User: The target is the ATP synthase epsilon chain: MAATSALTVSVVAADKEVWSGQASIVIAKTTEGEIGILPGHEPMLALLAQGEIEVRITPLDGPKVSVSADNGFLSVENNNVAIVAALAELVS
The starting nanobody, numbered sequentially along its chain, is: EVQLLESGGGEVQPGGSLRLSCAASGFTVSTTDMHWYRQAPGKQREWVSTIDDDGDTYYASSVKGRFTISRDNAKNTLYLQMSSLRAEDTAVYYCAKVSSDPDTGEVETYWGQGTLVTVKP

Predicted starting complex, target first:
């Protein structure tokens, strides 16, 4: 086992940050399928699928966060996860 | 001390089934997000499935509909039921848990030693 930095997650819509925080995993529905992102994930860029909930985030502290995103993409690099969409909404 | 021990791997024919087990100690499986990963020779470790602490389940698209993650709270054990196995499912399978520290922003991923699944033509 080895300690690593958590994911740093930012959800941005219309140039406004809708949510940000640290997370242990992000599960995303992409146009190429679902993917689970843990700390240390290789760099990637993916288009989010259309649906009701495209991203599920497990914060280090607090309840799970679900994101509905319209015409969004997800990028990962150096434990930074960005979800950028024209419209994004947190879904409980 | 957190420990994870995978078992249940073996050789199967295409279309066959296996159930993998992950015996856990040092923490409670039923209140913890638990994951399965796999690593084929020469490839990067790939996420397979997650069961979160609420009991919601998630699957990589490559296994959805064929694999089922579950747990037995009395035995503190995580399972992966695999069916309709294919050659591309050949890999070492690992269970994992992630522990996090929100004060430091660090995570520690605990892995088992893995169990080999070979799907032979």
């Amino acid at each position: 086992m080895a300690a690593t930095s958590a994911l740093t997650v930012s959800v941005v819509a219309a140039d406004k940050e809708v949510w940000s925080g640290q997370a242990s995993i992000v599960i995303a529905k992409t146009t190429e399928g679902e993917i689970g992102i843990l700390p240390g994930h290789e760099p990637m860029l993916a288009l989010l699928a259309q649906g009701e909930i495209e991203v599920r985030i497990t914060p280090l502290d607090g309840p799970k966060v679900s994101v509905s995103a319209d015409n969004g993409f997800l990028s990962v690099e150096n434990n930074n996860v960005a979800i950028v969409a024209a419209l994004a909404e947190l879904v409980s | 001390e957190v420990q994870l021990l995978e078992s249940g791997g073996g050789e199967v024919q295409p279309g066959g089934s296996l159930r993998l087990s992950c015996a856990a100690s040092g923490f409670t499986v039923s209140t913890t997000d638990m994951h399965w990963y796999r690593q084929a020779p020469g490839k990067q470790r790939e996420w397979v499935s997650t069961i979160d602490d609420d009991g919601d389940t998630y699957y990589a698209s490559s296994v959805k509909g064929r694999f089922t993650i579950s747990r037995d709270n009395a035995k503190n054990t995580l399972y992966l039921q695999m069916s309709s196995l294919r050659a591309e499912d050949t890999a070492v399978y690992y269970c994992a848990k992630v522990s996090s520290d929100p004060d430091t922003g660090e995570v520690e991923t605990y892995w088992g030693q893995g169990t080999l699944v070979t799907v032979k033509p």

Advisor: All structures and binding outcomes here are computed, not measured.

User: How does the binder mutant S100->P + G105->D + V107->Y + E108->T stack up against the start?

Advisor: Behind it in predicted binding. Originally, G105 and V107 form backbone hydrogen bonds with target A6 and T4, while S100 and E108 rest against target L60 and M1. The mutant cannot be placed reliably, so its contacts are unknown.

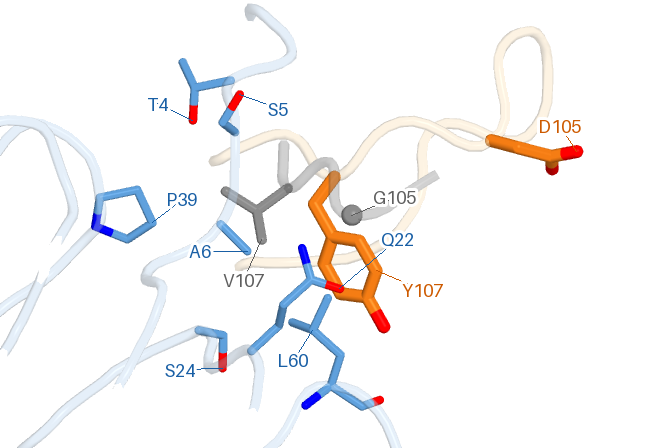
V107->Y and G105->D, overlaid on the earlier pose near target T4, A6 and P39, with old side chains gray, new ones orange and target residues blue. Here and below, any dashes link polar atoms that lie close in one sampled model; the text goes by what most predictions agree on, which may be fewer bonds.

User: Would D54->W + S100->E + V107->T + Y110->F strengthen the grip?

Advisor: No, the predicted grip is far weaker, so the start stays. No dependable pose emerges. Threonine may be too polar for valine's place against target A6 and P39, but the edits cannot be separated.

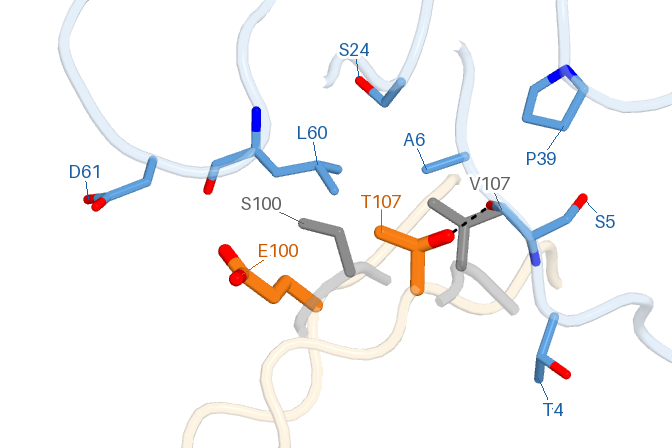
V107->T and S100->E near target A6, P39, L60 and D61.

User: What's the effect of D52->Y + Y58->F + S100->Y + E108->D?

Advisor: Positive, by prediction, making this the running best. Position 52 trades a salt bridge with target R56 for packing against target I27 and K64. F58 keeps target I27 and adds R56, Y100 stays on target L60, and D108 leaves target M1. Elsewhere, binder H35 gains target I25 and L38, though P102 and G105 lose their contacts. The rings plausibly suit isoleucine and the long stems of lysine and arginine, but no edit earns sole credit.

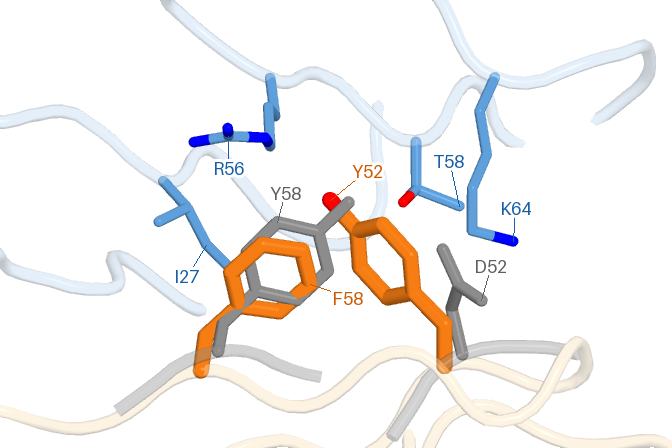
D52->Y and Y58->F near target I27, R56 and K64.

User: How does T50->W + Y52->D + F58->Y + T109->L compare with the running best?

Advisor: Far behind it in the predictions, with no trustworthy pose. Binder T50, Y52 and F58 all meet target I27 beforehand, and T109 meets target T4. Tryptophan may overcrowd the I27 patch just as aspartate removes a ring from it.

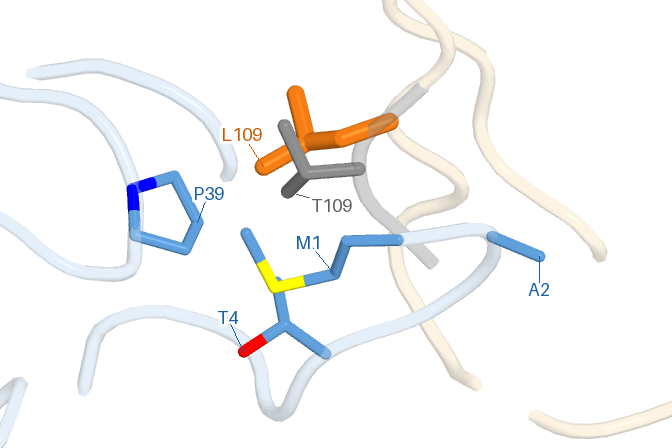
T109->L near target M1, A2, T4 and P39.

User: Would Y52->D + F58->D + D108->E + T109->V tighten binding?

Advisor: No, it is expected to loosen it. Both new aspartates lose target I27, although D58 forms a salt bridge with target R56. E108 reaches target A3, and V109 moves from target T4 to P39. The charge pair apparently cannot replace the lost nonpolar packing.

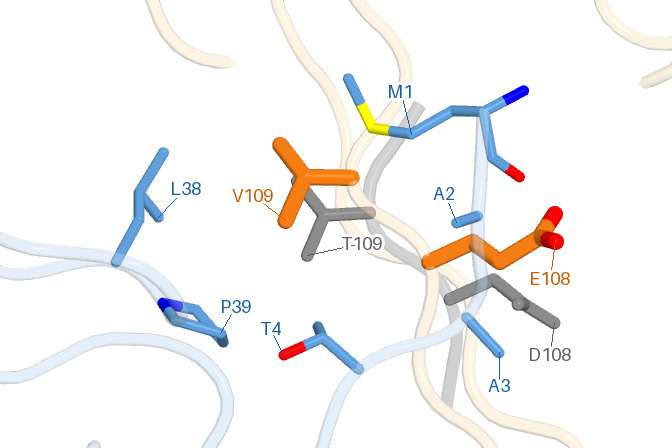
T109->V and D108->E near target A3, T4 and P39.

User: What's the effect of D108->G alone?

Advisor: Neutral, as modelled, so D108 stays. Aspartate only grazes target A3 and T4, and glycine grazes A2 and T4. Binder W47 and V98 lose contact with target E34 and P39, respectively, at no evident cost.

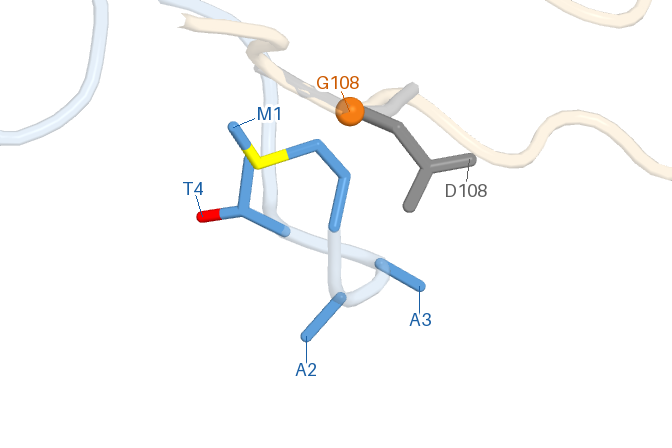
D108->G near target A2, A3 and T4.

User: Where does V107->Q stand against the running best?

Advisor: Far behind in predicted binding. Valine lies against target S5, A6 and L60, while glutamine keeps only L60. The losses elsewhere match those of the neutral glycine mutant, which suggests the trouble is a longer, polar side chain at this largely nonpolar spot.

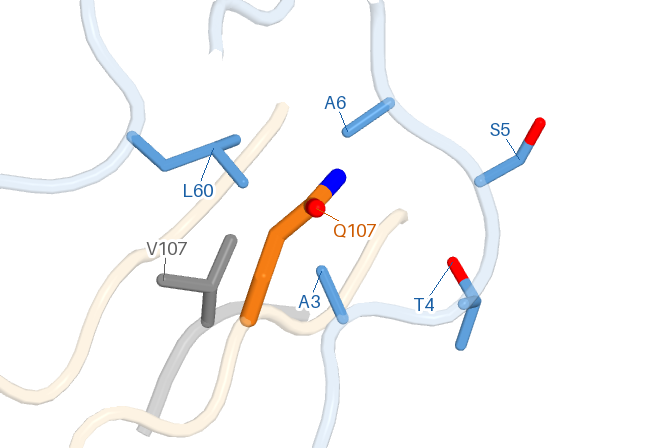
V107->Q near target S5, A6 and L60, with the old binder overlaid on the new pose.

User: Would Y59->N + A96->M + Y100->I improve the hold?

Advisor: No, the computed hold is much weaker and the pose uncertain. Beforehand, Y100 leans on target L60, Y59 skims target E34, and A96 has no stable partner. Losing a ring or disturbing the nanobody's fold could be responsible.

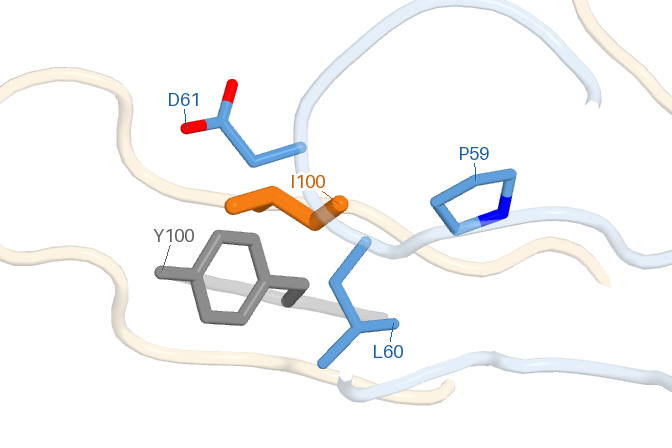
Y100->I near target P59, L60 and D61.

User: What does T109->M do for binding?

Advisor: Positive is the prediction, and it joins the running best. This CDR3 position gives up packing on target T4 for a backbone hydrogen bond with target A2 and contact with L38. Methionine's flexible, nonpolar chain probably suits that leucine.

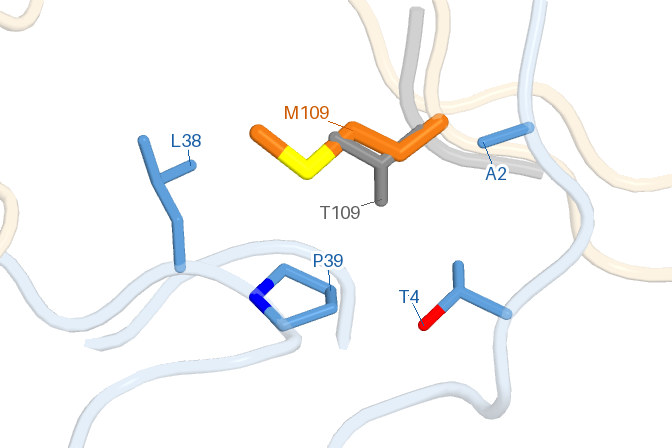
T109->M near target A2, T4, L38 and P39.

User: How does D33->I + D108->H + M109->W stack up?

Advisor: Far behind the running best, by prediction. I33 loses the hydrogen bond to target T58 and the salt bridge to target K64, and binder D53 loses its bridge to that lysine too. H108 finds no lasting contact, while W109 exchanges target A2 and L38 for S5, S24 and P39. The broken charge pairs may outweigh the gains.

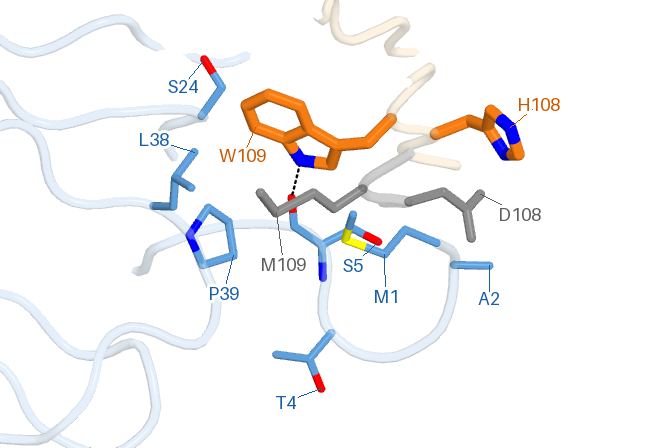
M109->W and D108->H near target S5, S24, L38 and P39.

User: Would H35->L + F58->Y + Y100->T strengthen binding?

Advisor: No, modelled binding weakens greatly. Y58 adds a hydrogen bond to target R56, and T100 one to the backbone of target L60. However, L35 loses target I25 and only brushes L38, so the extra polar bonds seem not to repay the lost packing.

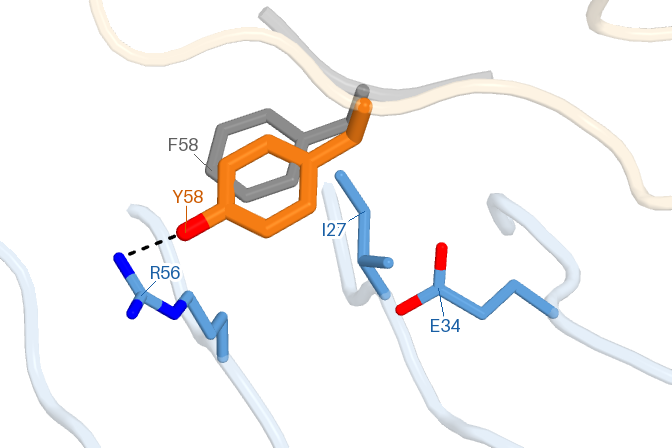
F58->Y near target I27, E34 and R56.

User: What's the effect of Y52->D + P102->E + D103->E + D108->E?

Advisor: Strongly negative, as computed. D52 keeps target K64 but loses I27, and E102 brings a negative charge near target D61, where proline has no steady contact. E103 stays unengaged, and E108 meets target A3. Repulsion and lost packing are both plausible causes.

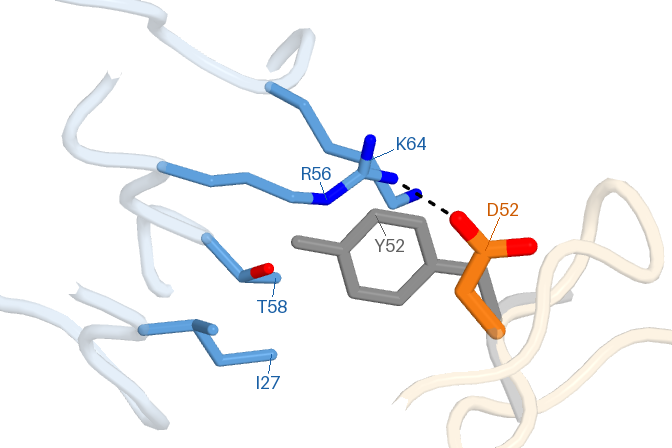
Y52->D near target I27, R56 and K64.

User: How does T32->N + V107->A + M109->L fare against the running best?

Advisor: Ahead of it in predicted binding, so all three edits carry forward. Position 32 has no stable contact either way. A107 keeps target L60 but loses T4, S5 and A6, including the backbone bond to T4. L109 gives up methionine's contacts and only skims target M1, A2 and P39. These thinner contacts do not explain the gain.

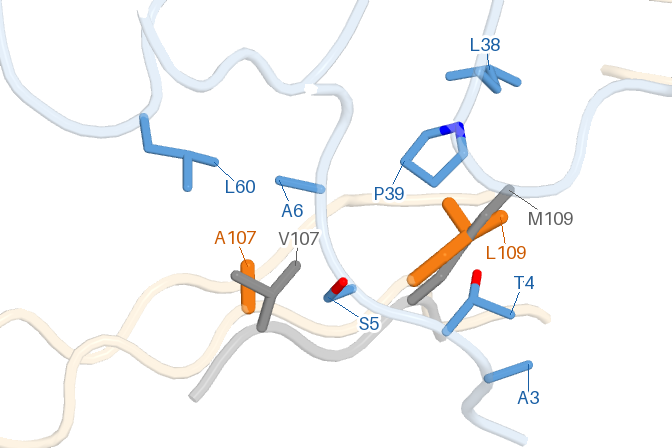
V107->A and M109->L near target T4, L38, P39 and L60.

User: Would D33->P + Y100->F + D108->N + L109->F firm up the grip?

Advisor: No, the expected grip is far weaker. F109 reaches target L38 and N108 remains marginal, but F100 loses target D61. P33 forfeits the bonds to target T58 and K64. Although binder D54 replaces D53 in pairing with that lysine, losing D33 may again be costly.

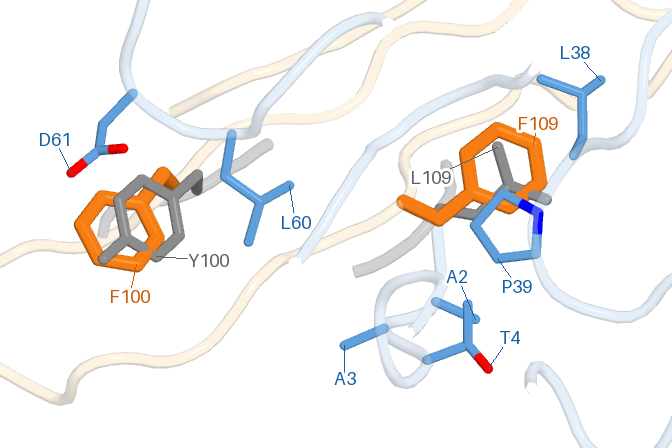
L109->F and Y100->F near target L38, L60 and D61.

User: What effect does F58->Y + A107->D + D108->W + Y110->T have?

Advisor: A large negative one, by prediction. Y58 adds a hydrogen bond to target R56, W108 scarcely reaches target T4, and position 110 stays free. D107 gains a backbone bond with target T4 but leaves L60, consistent with a charge being unwelcome beside that leucine.

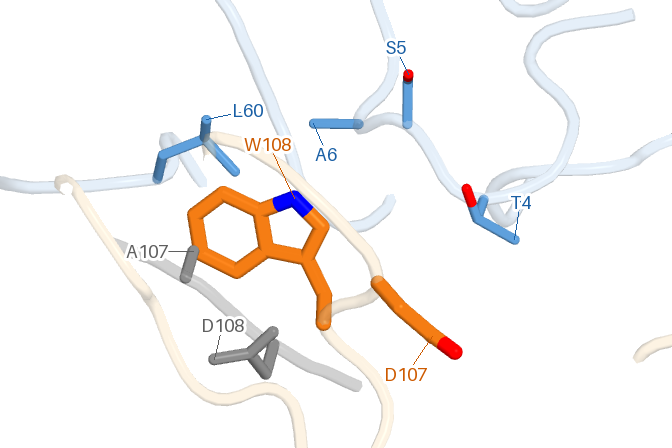
A107->D and D108->W near target T4, A6 and L60, with the old binder overlaid on the new pose.

User: How does H35->G + Y100->M + D108->S + L109->V compare?

Advisor: Far behind the running best in computed binding. G35 loses target I25 and L38, the pose shifts, and binder A107 leaves target L60. M100 contacts target A23, S24 and L60, V109 meets target M1, and S108 stays peripheral. Removing histidine may leave a gap that these contacts cannot offset.

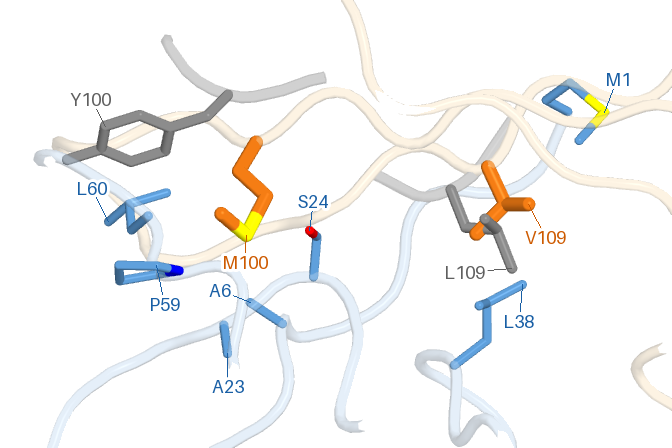
Y100->M and L109->V near target M1, A23, S24 and L60.

User: Which design is best overall?

Advisor: The one carrying T32->N + D52->Y + Y58->F + S100->Y + V107->A + E108->D + T109->L. It is predicted to bind far better than the start, with a confidently modelled interface.

Its sequence is: EVQLLESGGGEVQPGGSLRLSCAASGFTVSTNDMHWYRQAPGKQREWVSTIYDDGDTFYASSVKGRFTISRDNAKNTLYLQMSSLRAEDTAVYYCAKVSYDPDTGEADLYWGQGTLVTVKP

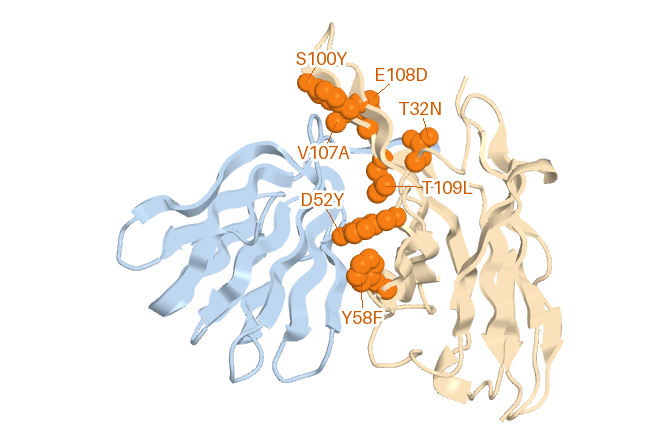
The final complex, with the target pale blue, the binder pale orange and side chains that differ from the start as orange spheres.

User: What does this target want from a binder?

Advisor: The predictions favor covering target I25, I27 and L38 with binder H35, W47, T50 and aromatic rings at 52 and 58. Beside that patch, they favor acidic D33 and D53 paired with target K64. In CDR3, they favor Y100 and a small nonpolar residue at 107 against target L60, with methionine or leucine at 109. Position 108 tolerates glycine.

They disfavor aspartate in place of the CDR2 rings, replacing D33 or H35, polar or bulky residues at 107, and negative charge near target D61. Only positions 107, 108 and 109 are tested by single edits, so the other preferences are less certain. Across these mutants, added hydrogen bonds or salt bridges generally fail to rescue predicted binding when the central nonpolar packing is lost.